The binder covered a largely helical surface of the phage gp6-like head-tail connector protein from Clostridia, where tyrosines and leucines lie among charged and polar side chains. The starting design, a 64-residue minibinder, met this surface with two helices and the loop between them.

Target sequence: MFVTLEEAKGYLRVDSSDEDELILRLMETSDRLILDVTRQPPEELKEYESVVRTAELYVIAYLYEHREEADHKTMTETLKYLFFGIRREIF

Starting binder sequence: SEEERKRMIEELEEELEYLQELADRVKAMKDSSSGPAGETLKKIFEQMLANIIMTAEMIKALKQ

Computed backbone of the complex, before any changes:
């Protein structure tokens, strides 16, 4: 939702376009997971762009490296930690 | 009040136990990752350790 294909490729250190379709799919998956975890509409998440970008890149990079062998449960729990742990630190 | 303080301690102790458990699992994800995922997970893991220390200090302060 905030991360572009160019940003994702830079983060992954990918120079070619051979995996663009895969990376776009991972971007969509990360955005869907963040919406599921936060239970917020995209409009509300604009106020948390920095945290959302961090979360998007985390999920994209982890799934890019681990795809079928990924620990989805821990990945999702860590995602929840990123959003709710940060809120606790603010208060 | 004393009851609120006791409830806060109990909630923080439950949170600390959960954080320690999750940190162990994040460490496993980090140790199995070598590229950008591993670098990101290392940073997340280090933040979790700092949070664990801070939470433990809050519990200690509340028990004084």
């Amino acid at each position: 939702m905030f991360v572009t294909l160019e940003e994702a490729k830079g983060y992954l250190r990918v120079d070619s376009s051979d995996e663009d379709e895969l990376i776009l799919r991972l971007m969509e998956t990360s955005d869907r997971l963040i919406l599921d975890v936060t239970r917020q509409p995209p409009e509300e998440l604009k106020e948390y762009e920095s945290v959302v970008r961090t979360a998007e890149l985390y999920v994209i990079a982890y799934l890019y490296e681990h795809r079928e062998e990924a620990d989805h449960k821990t990945m999702t729990e860590t995602l929840k930690y990123l959003f709710f742990g940060i809120r606790r630190e603010i208060f | 009040s004393e009851e609120e303080r006791k409830r806060m301690i109990e909630e923080l102790e439950e949170e600390l136990e959960y954080l320690q458990e999750l940190a162990d699992r994040v460490k496993a994800m980090k140790d199995s990752s070598s590229g950008p995922a591993g670098e990101t997970l290392k940073k997340i893991f280090e933040q979790m350790l700092a949070n664990i220390i801070m939470t433990a200090e809050m519990i200690k302060a509340l028990k004084q």

Every structure described here, and every gain or loss in binding, was estimated by computation rather than measured. Each candidate was made from the best design so far, called the template, and compared with it.

The first candidate, A37S+M48I, altered the binder's second helix, where Ala37 rested against target Ala61 and Glu65, and Met48 against target Tyr81. Its predicted binding was far weaker than the template's. No reliable pose emerged, so new contacts could not be assigned. A hydroxyl may have suited the snug site at 37 poorly, or branched isoleucine may have fitted the tyrosine ring less well than flexible methionine.

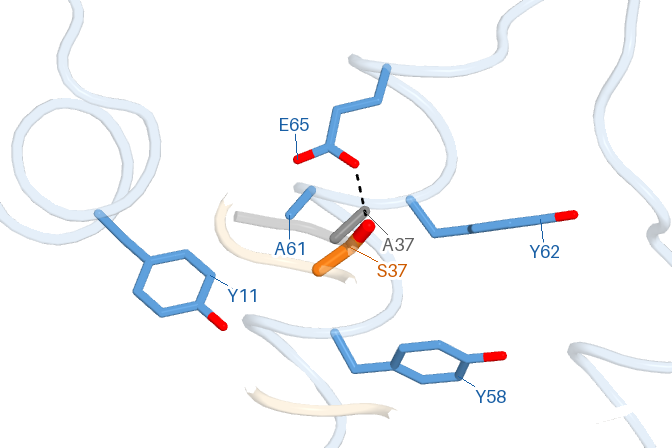
A37S is shown with the old side chain in gray, the new one in orange, and target Tyr11, Tyr58, Ala61, Tyr62 and Glu65 in blue. Throughout, dashed lines are the polar contacts of just the one model drawn; only those that persist from model to model count as bonds in the text.

L22H+S33K+S34R replaced Leu22, which lay against target Glu77 from the first helix, and two loop serines that hydrogen-bonded to target His66 and Glu65. Under these swaps, the modelled interface became much weaker. The binder could not be placed with confidence. Long cationic side chains may have been unable to reproduce the serines' short-range bonds, although the loss of leucine could also have mattered.

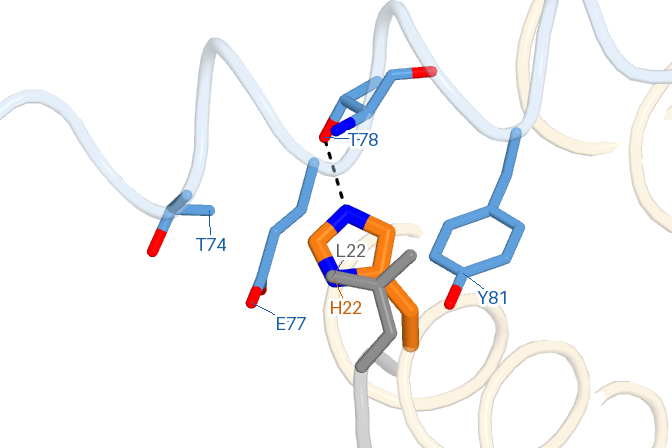
L22H is shown with target Thr74, Glu77, Thr78 and Tyr81.

L22A+N51H changed the same leucine along with second-helix Asn51, a hydrogen-bond partner of target Tyr81. The pair was predicted to disfavor binding strongly. With no dependable pose, the cause remained uncertain, but alanine offers less packing surface and histidine positions its polar atoms differently from asparagine.

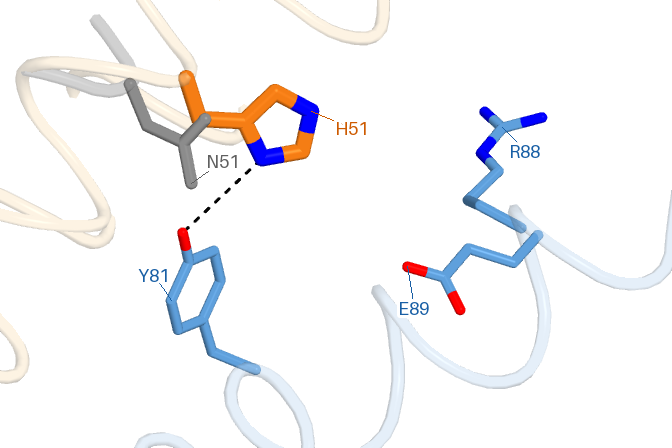
N51H is shown with target Tyr81, Arg88 and Glu89.

In S32N+M48N, the original serine ended the first helix and grazed target Glu65 and His66, while the methionine leaned on target Tyr81. Against the target, this candidate performed far worse than the template in the prediction. It found no credible placement, perhaps because a short polar amide was a poor partner for the aromatic ring.

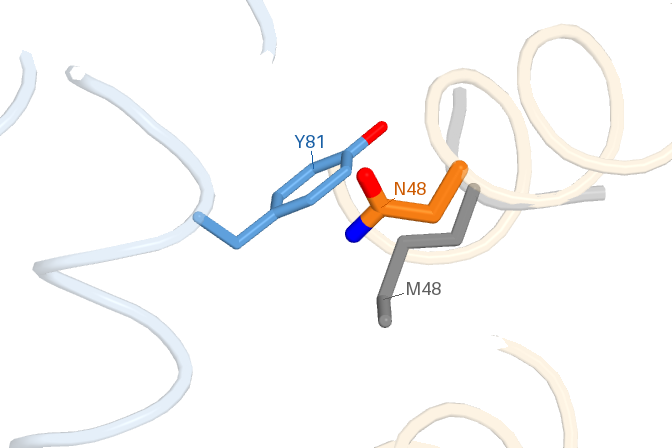
M48N, laid onto the template's pose, is shown with target Tyr81.

R25H+I44F touched both helices. Binder Arg25 formed a salt bridge with target Glu77 and a hydrogen bond with Thr74, close to the like-charged Lys73, while binder Ile44 nestled among target Tyr58, Thr78 and Leu82. Carrying both swaps, the binder was expected to bind far worse. His25 merely rested on Thr74. Phe44 kept isoleucine's partners and added target Thr54, but binder Val26 and Thr40 lost their packing. The missing salt bridge, crowding by the larger ring, or both were plausible causes.

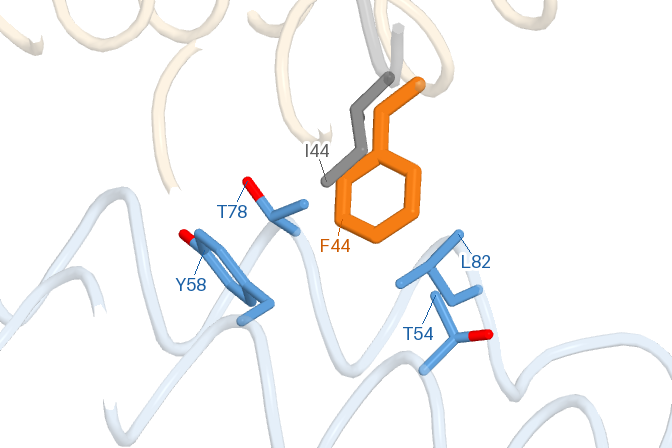
I44F is shown with target Thr54, Tyr58, Thr78 and Leu82.

G38Y+T40S lay early in the second helix, where Gly38 brushed target Glu65, and Thr40 hydrogen-bonded to target Tyr11 and contacted Tyr58. Computed binding was stronger, and this candidate became the template. Ser40 preserved both of threonine's interactions, Tyr38 had no persistent partner, and binder Glu39 lost its salt bridge to target Arg13. These contacts did not explain the gain, though replacing glycine may have steadied the helix.

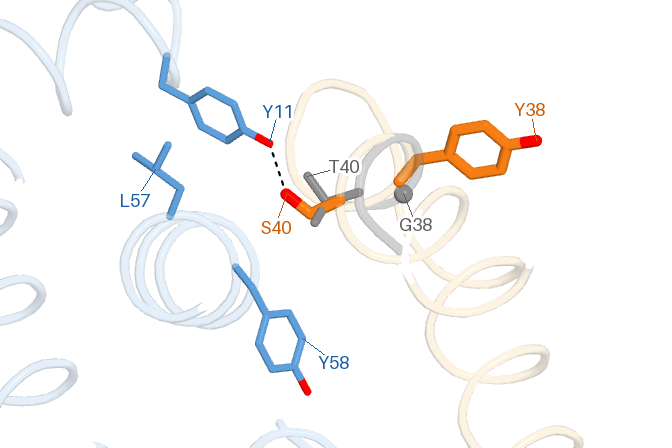
T40S and G38Y are shown with target Tyr11, Leu57 and Tyr58.

Y18F+R25H changed two first-helix residues facing target Glu77, which Tyr18 now touched only lightly and Arg25 held in a salt bridge. Under this pair, the predicted interface weakened sharply, and no trustworthy pose was obtained. Histidine, shorter than arginine and mostly neutral, probably could not sustain the charge pairing.

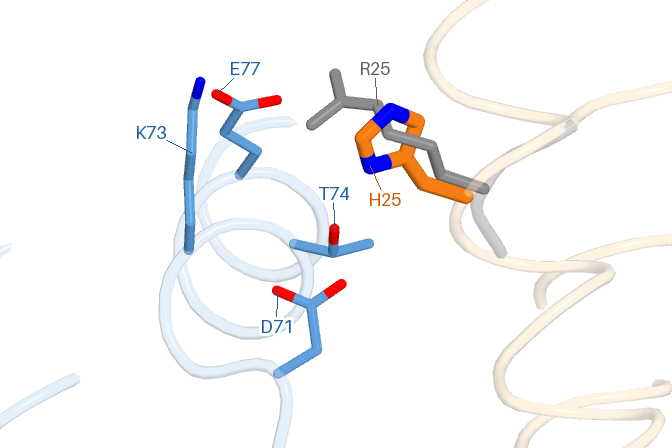
R25H, laid onto the template's pose, is shown with target Asp71, Lys73, Thr74 and Glu77.

Y18F+L22R combined the same tyrosine swap with replacement of the leucine lying against target Glu77. The combination heavily disfavored modelled binding and left the binder's position unresolved. Although arginine could in principle pair with the glutamate, it may have crowded binder Arg25 with a second positive charge while giving up compact nonpolar packing.

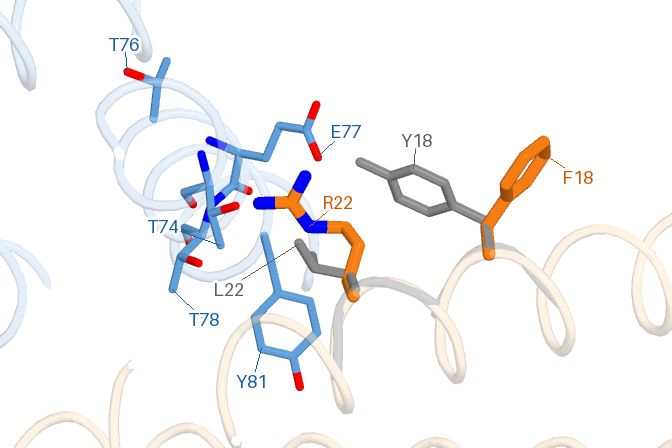
L22R and Y18F, laid onto the template's pose, are shown with target Thr74, Glu77, Thr78 and Tyr81.

A37I+N51E exchanged the alanine beside target Ala61 and Glu65 and the asparagine that, in this template, only skimmed target Tyr81. The candidate was computed to perform far worse. No pose was firm enough to interpret, but a branched side chain may have been too bulky where binder residue 37 approached the target helix.

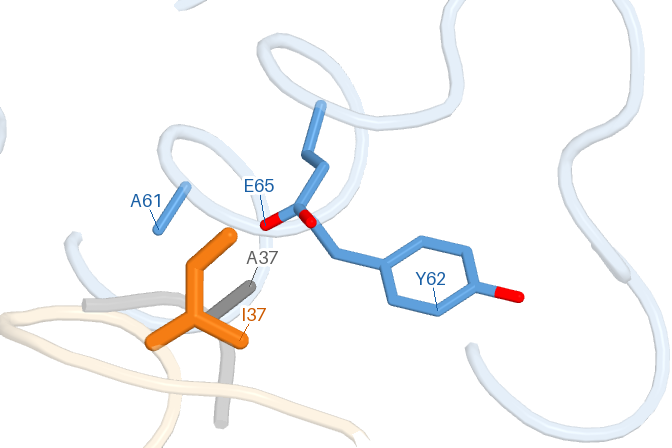
A37I is shown with target Ala61, Tyr62 and Glu65.

M29L+M58E replaced first-helix Met29, which contacted target Tyr58, Tyr62 and Thr74, and second-helix Met58, which had no lasting target contact. Carrying these swaps, the binder was predicted to bind better, and both were kept. Leu29 sat against target Tyr62, Asp71 and Thr74, Glu58 formed a salt bridge with target Arg87, and binder Tyr18 regained a hydrogen bond to target Glu77. The added charge pair was a plausible contributor, although neither swap was tested alone.

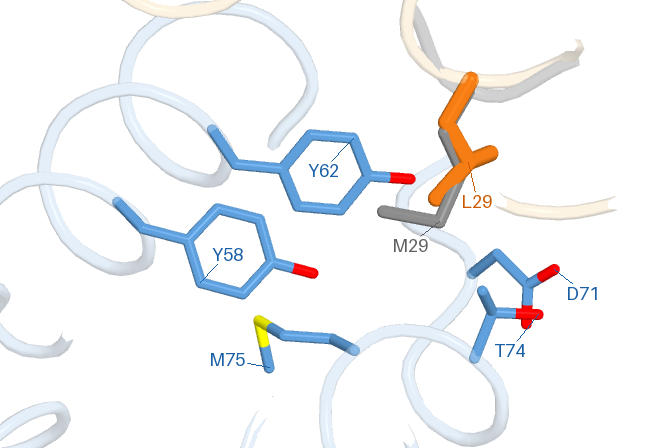
M29L is shown with target Tyr58, Tyr62, Asp71, Thr74 and Met75.

A37W+M48V+T55F ran along the second helix. Ala37 adjoined target Ala61 and Glu65, Met48 engaged target Tyr81 through packing and a backbone hydrogen bond, and Thr55 just reached target Ile86. Predicted binding was much weaker than the template's, with no well-defined complex. Tryptophan probably exceeded the space at 37, though the other swaps may have added to the loss.

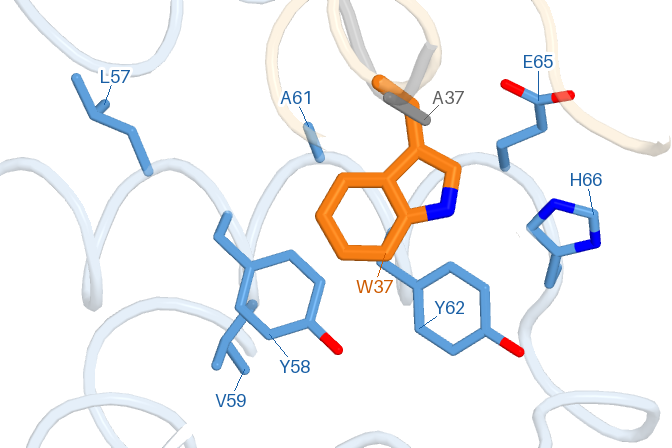
A37W, laid onto the template's pose, is shown with target Tyr58, Ala61, Tyr62, Glu65 and His66.

In E15D+S32G+N51D, the outgoing Glu15 of the first helix lay on target Ile86, Ser32 grazed target Glu65 and His66, and Asn51 hydrogen-bonded to target Tyr81. Under these swaps, the modelled interface became stronger, and all three entered the template. Asp15 contacted target Arg87 as well as Ile86, Gly32 remained peripheral, and Asp51 added packing to the bond with Tyr81. A carboxylate may accept the tyrosine's hydrogen bond more strongly than an amide, but the contributions were not separable. The gain came despite binder Glu21 approaching the like-charged target Glu77.

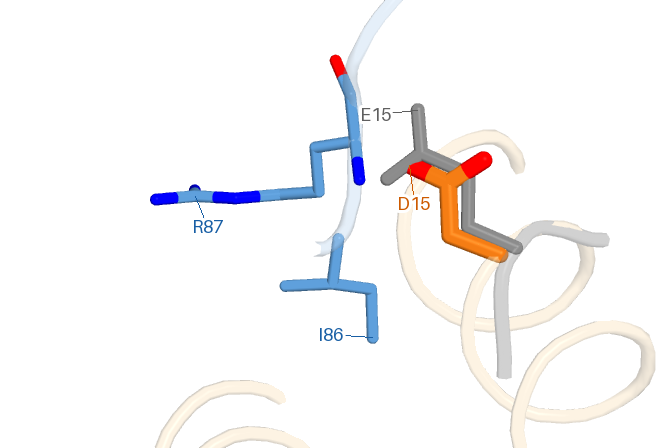
E15D is shown with target Ile86 and Arg87.

E39L+D51N removed two second-helix charges: Glu39, in marginal contact with target Tyr11 and Arg13, and Asp51, bonded to target Tyr81. The pair strongly disfavored predicted binding. Leu39 had no stable partner, Asn51 scarcely met Tyr81, and binder Met48 lost its backbone bond to that residue. This supported a role for the aspartate, although asparagine had served in earlier templates and an exposed leucine may also have been costly.

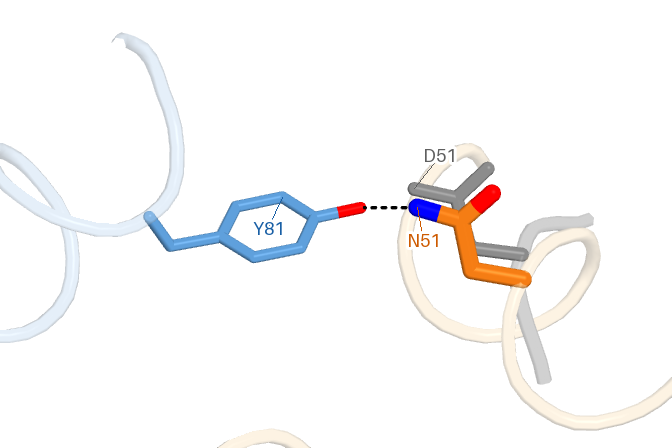
D51N is shown with target Tyr81.

A37L+L41K changed residues one helical turn apart, Ala37 facing target Ala61 and Glu65, and Leu41 facing target Tyr58. In the computation, this candidate performed far worse than the template. Leu37 retained alanine's partners, while Lys41 left Tyr58 for a salt bridge with target Glu65 and a hydrogen bond with His66. Binder Tyr18 and Val26 lost their interactions, suggesting that the new polar bonds did not offset disturbed packing.

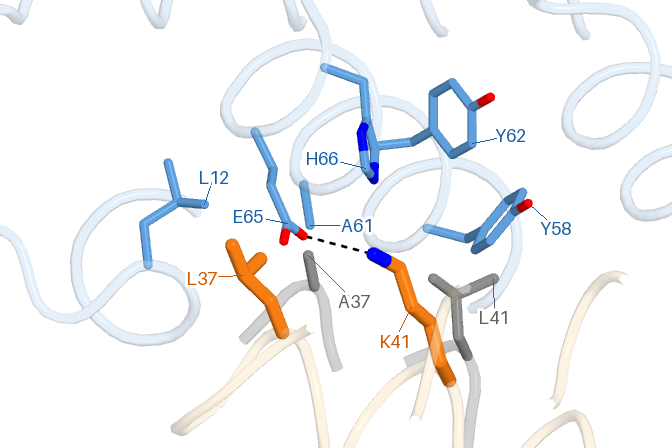
A37L and L41K are shown with target Tyr58, Ala61, Tyr62, Glu65 and His66.

K43A+E46Q+M48A involved three second-helix residues: Lys43 brushed target Thr54, Glu46 had no regular partner, and Met48 lay on target Tyr81. With these swaps, the binder was expected to bind worse. Ala43 and Gln46 made no consistent contact, and Ala48 kept both the packing and the backbone bond. Binder Leu22 replaced Leu19 against Tyr81, and binder Tyr18 lost its hydrogen bond, so the smaller side chain at 48 may have let the helices settle less favorably.

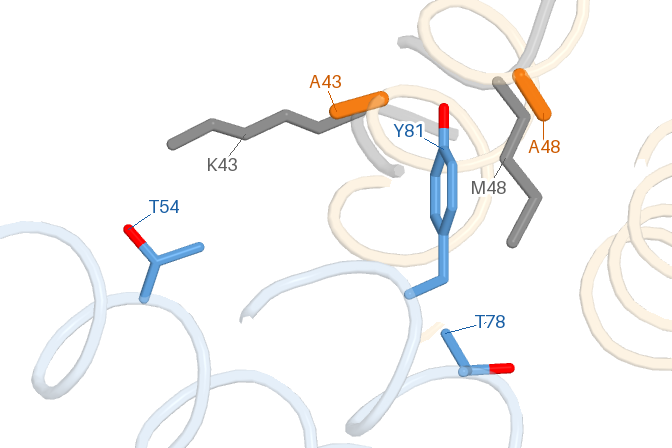
M48A and K43A are shown with target Thr54, Thr78 and Tyr81.

L19W+A37I+Q47L replaced first-helix Leu19, which contacted target Tyr81 and Ile86, Ala37 beside target Ala61 and Glu65, and second-helix Gln47, which met Tyr81 through packing and a backbone bond. Computed binding was far weaker than the template's. The binder shifted, placing Trp19 on target Phe84, Gly85 and Arg88, and Leu47 on target Val51, Thr54 and Leu82, while Ile37 additionally reached target Tyr62. Extra bulk probably displaced the binder, drawing positions 19 and 47 off Tyr81.

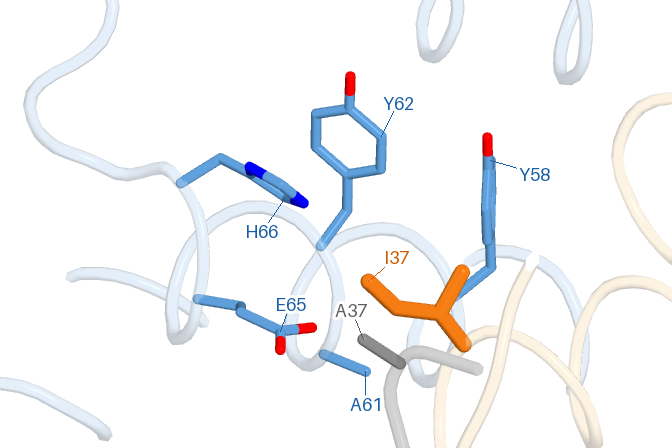
A37I is shown with target Tyr58, Ala61, Tyr62, Glu65 and His66.

R25E+G32A+P36E changed the arginine bonded to target Thr74 and Glu77, the glycine near target Glu65 and His66, and Pro36, which opened the second helix against target Tyr11 and Leu12. Under these swaps, the predicted interface became much weaker, and no reliable arrangement was found. Reversing the charge at 25 likely turned attraction to Glu77 into repulsion, and glutamate at 36 may have suited its nonpolar neighbors poorly.

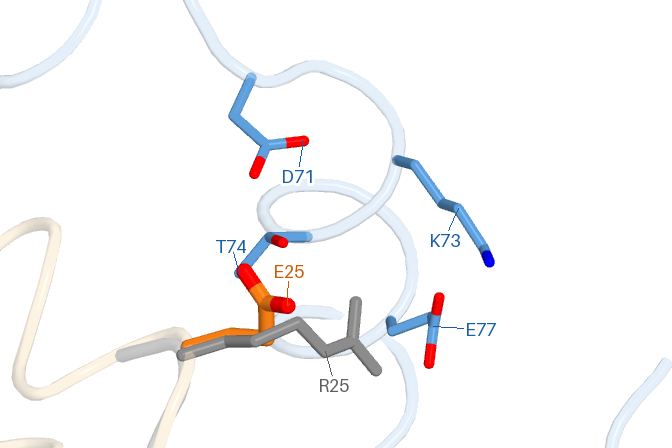
R25E, laid onto the template's pose, is shown with target Asp71, Lys73, Thr74 and Glu77.

The best design overall carried E15D+M29L+S32G+G38Y+T40S+N51D+M58E. Its interface was modelled with confidence, and it was predicted to bind far better than the starting design.

Final binder sequence: SEEERKRMIEELEEDLEYLQELADRVKALKDGSSGPAYESLKKIFEQMLADIIMTAEEIKALKQ

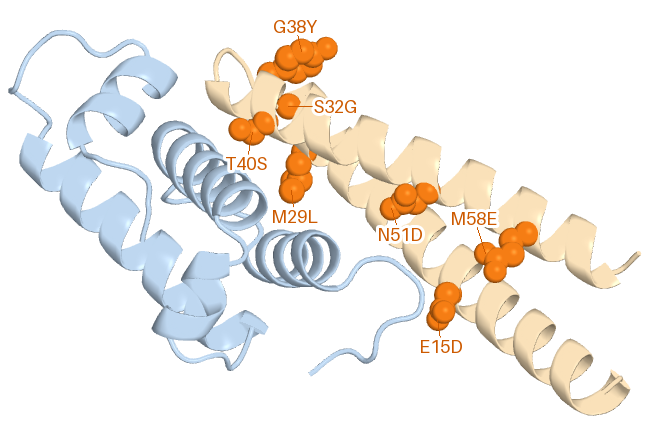
The final complex is shown with the target in pale blue, the binder in pale orange, and side chains that differ from the start as orange spheres.

Because swaps were always made in groups, preferences at single positions remained inferences. The predictions favored a mostly aliphatic core: binder Leu19 and Met48 on target Tyr81, Leu22 against target Glu77, Leu29 by target Tyr62, and Leu41 and Ile44 on target Tyr58. Around the binder's loop they favored compact residues, with Ala37 against target Ala61 and Glu65, Pro36 on target Tyr11 and Leu12, and Ser33, Ser34 and Ser40 bonding to target His66, Glu65 and Tyr11, respectively.

Around that core, the predictions favored binder Arg25 paired with target Glu77, Gln47 and Asp51 engaging target Tyr81, and acidic side chains at binder positions 15 and 58 near target Arg87. They argued against combinations that enlarged binder Ala37, put large rings at 19 or 44, removed the positive charge at 25, or replaced the nonpolar side chains at 22, 41 and 48 with shorter or polar ones.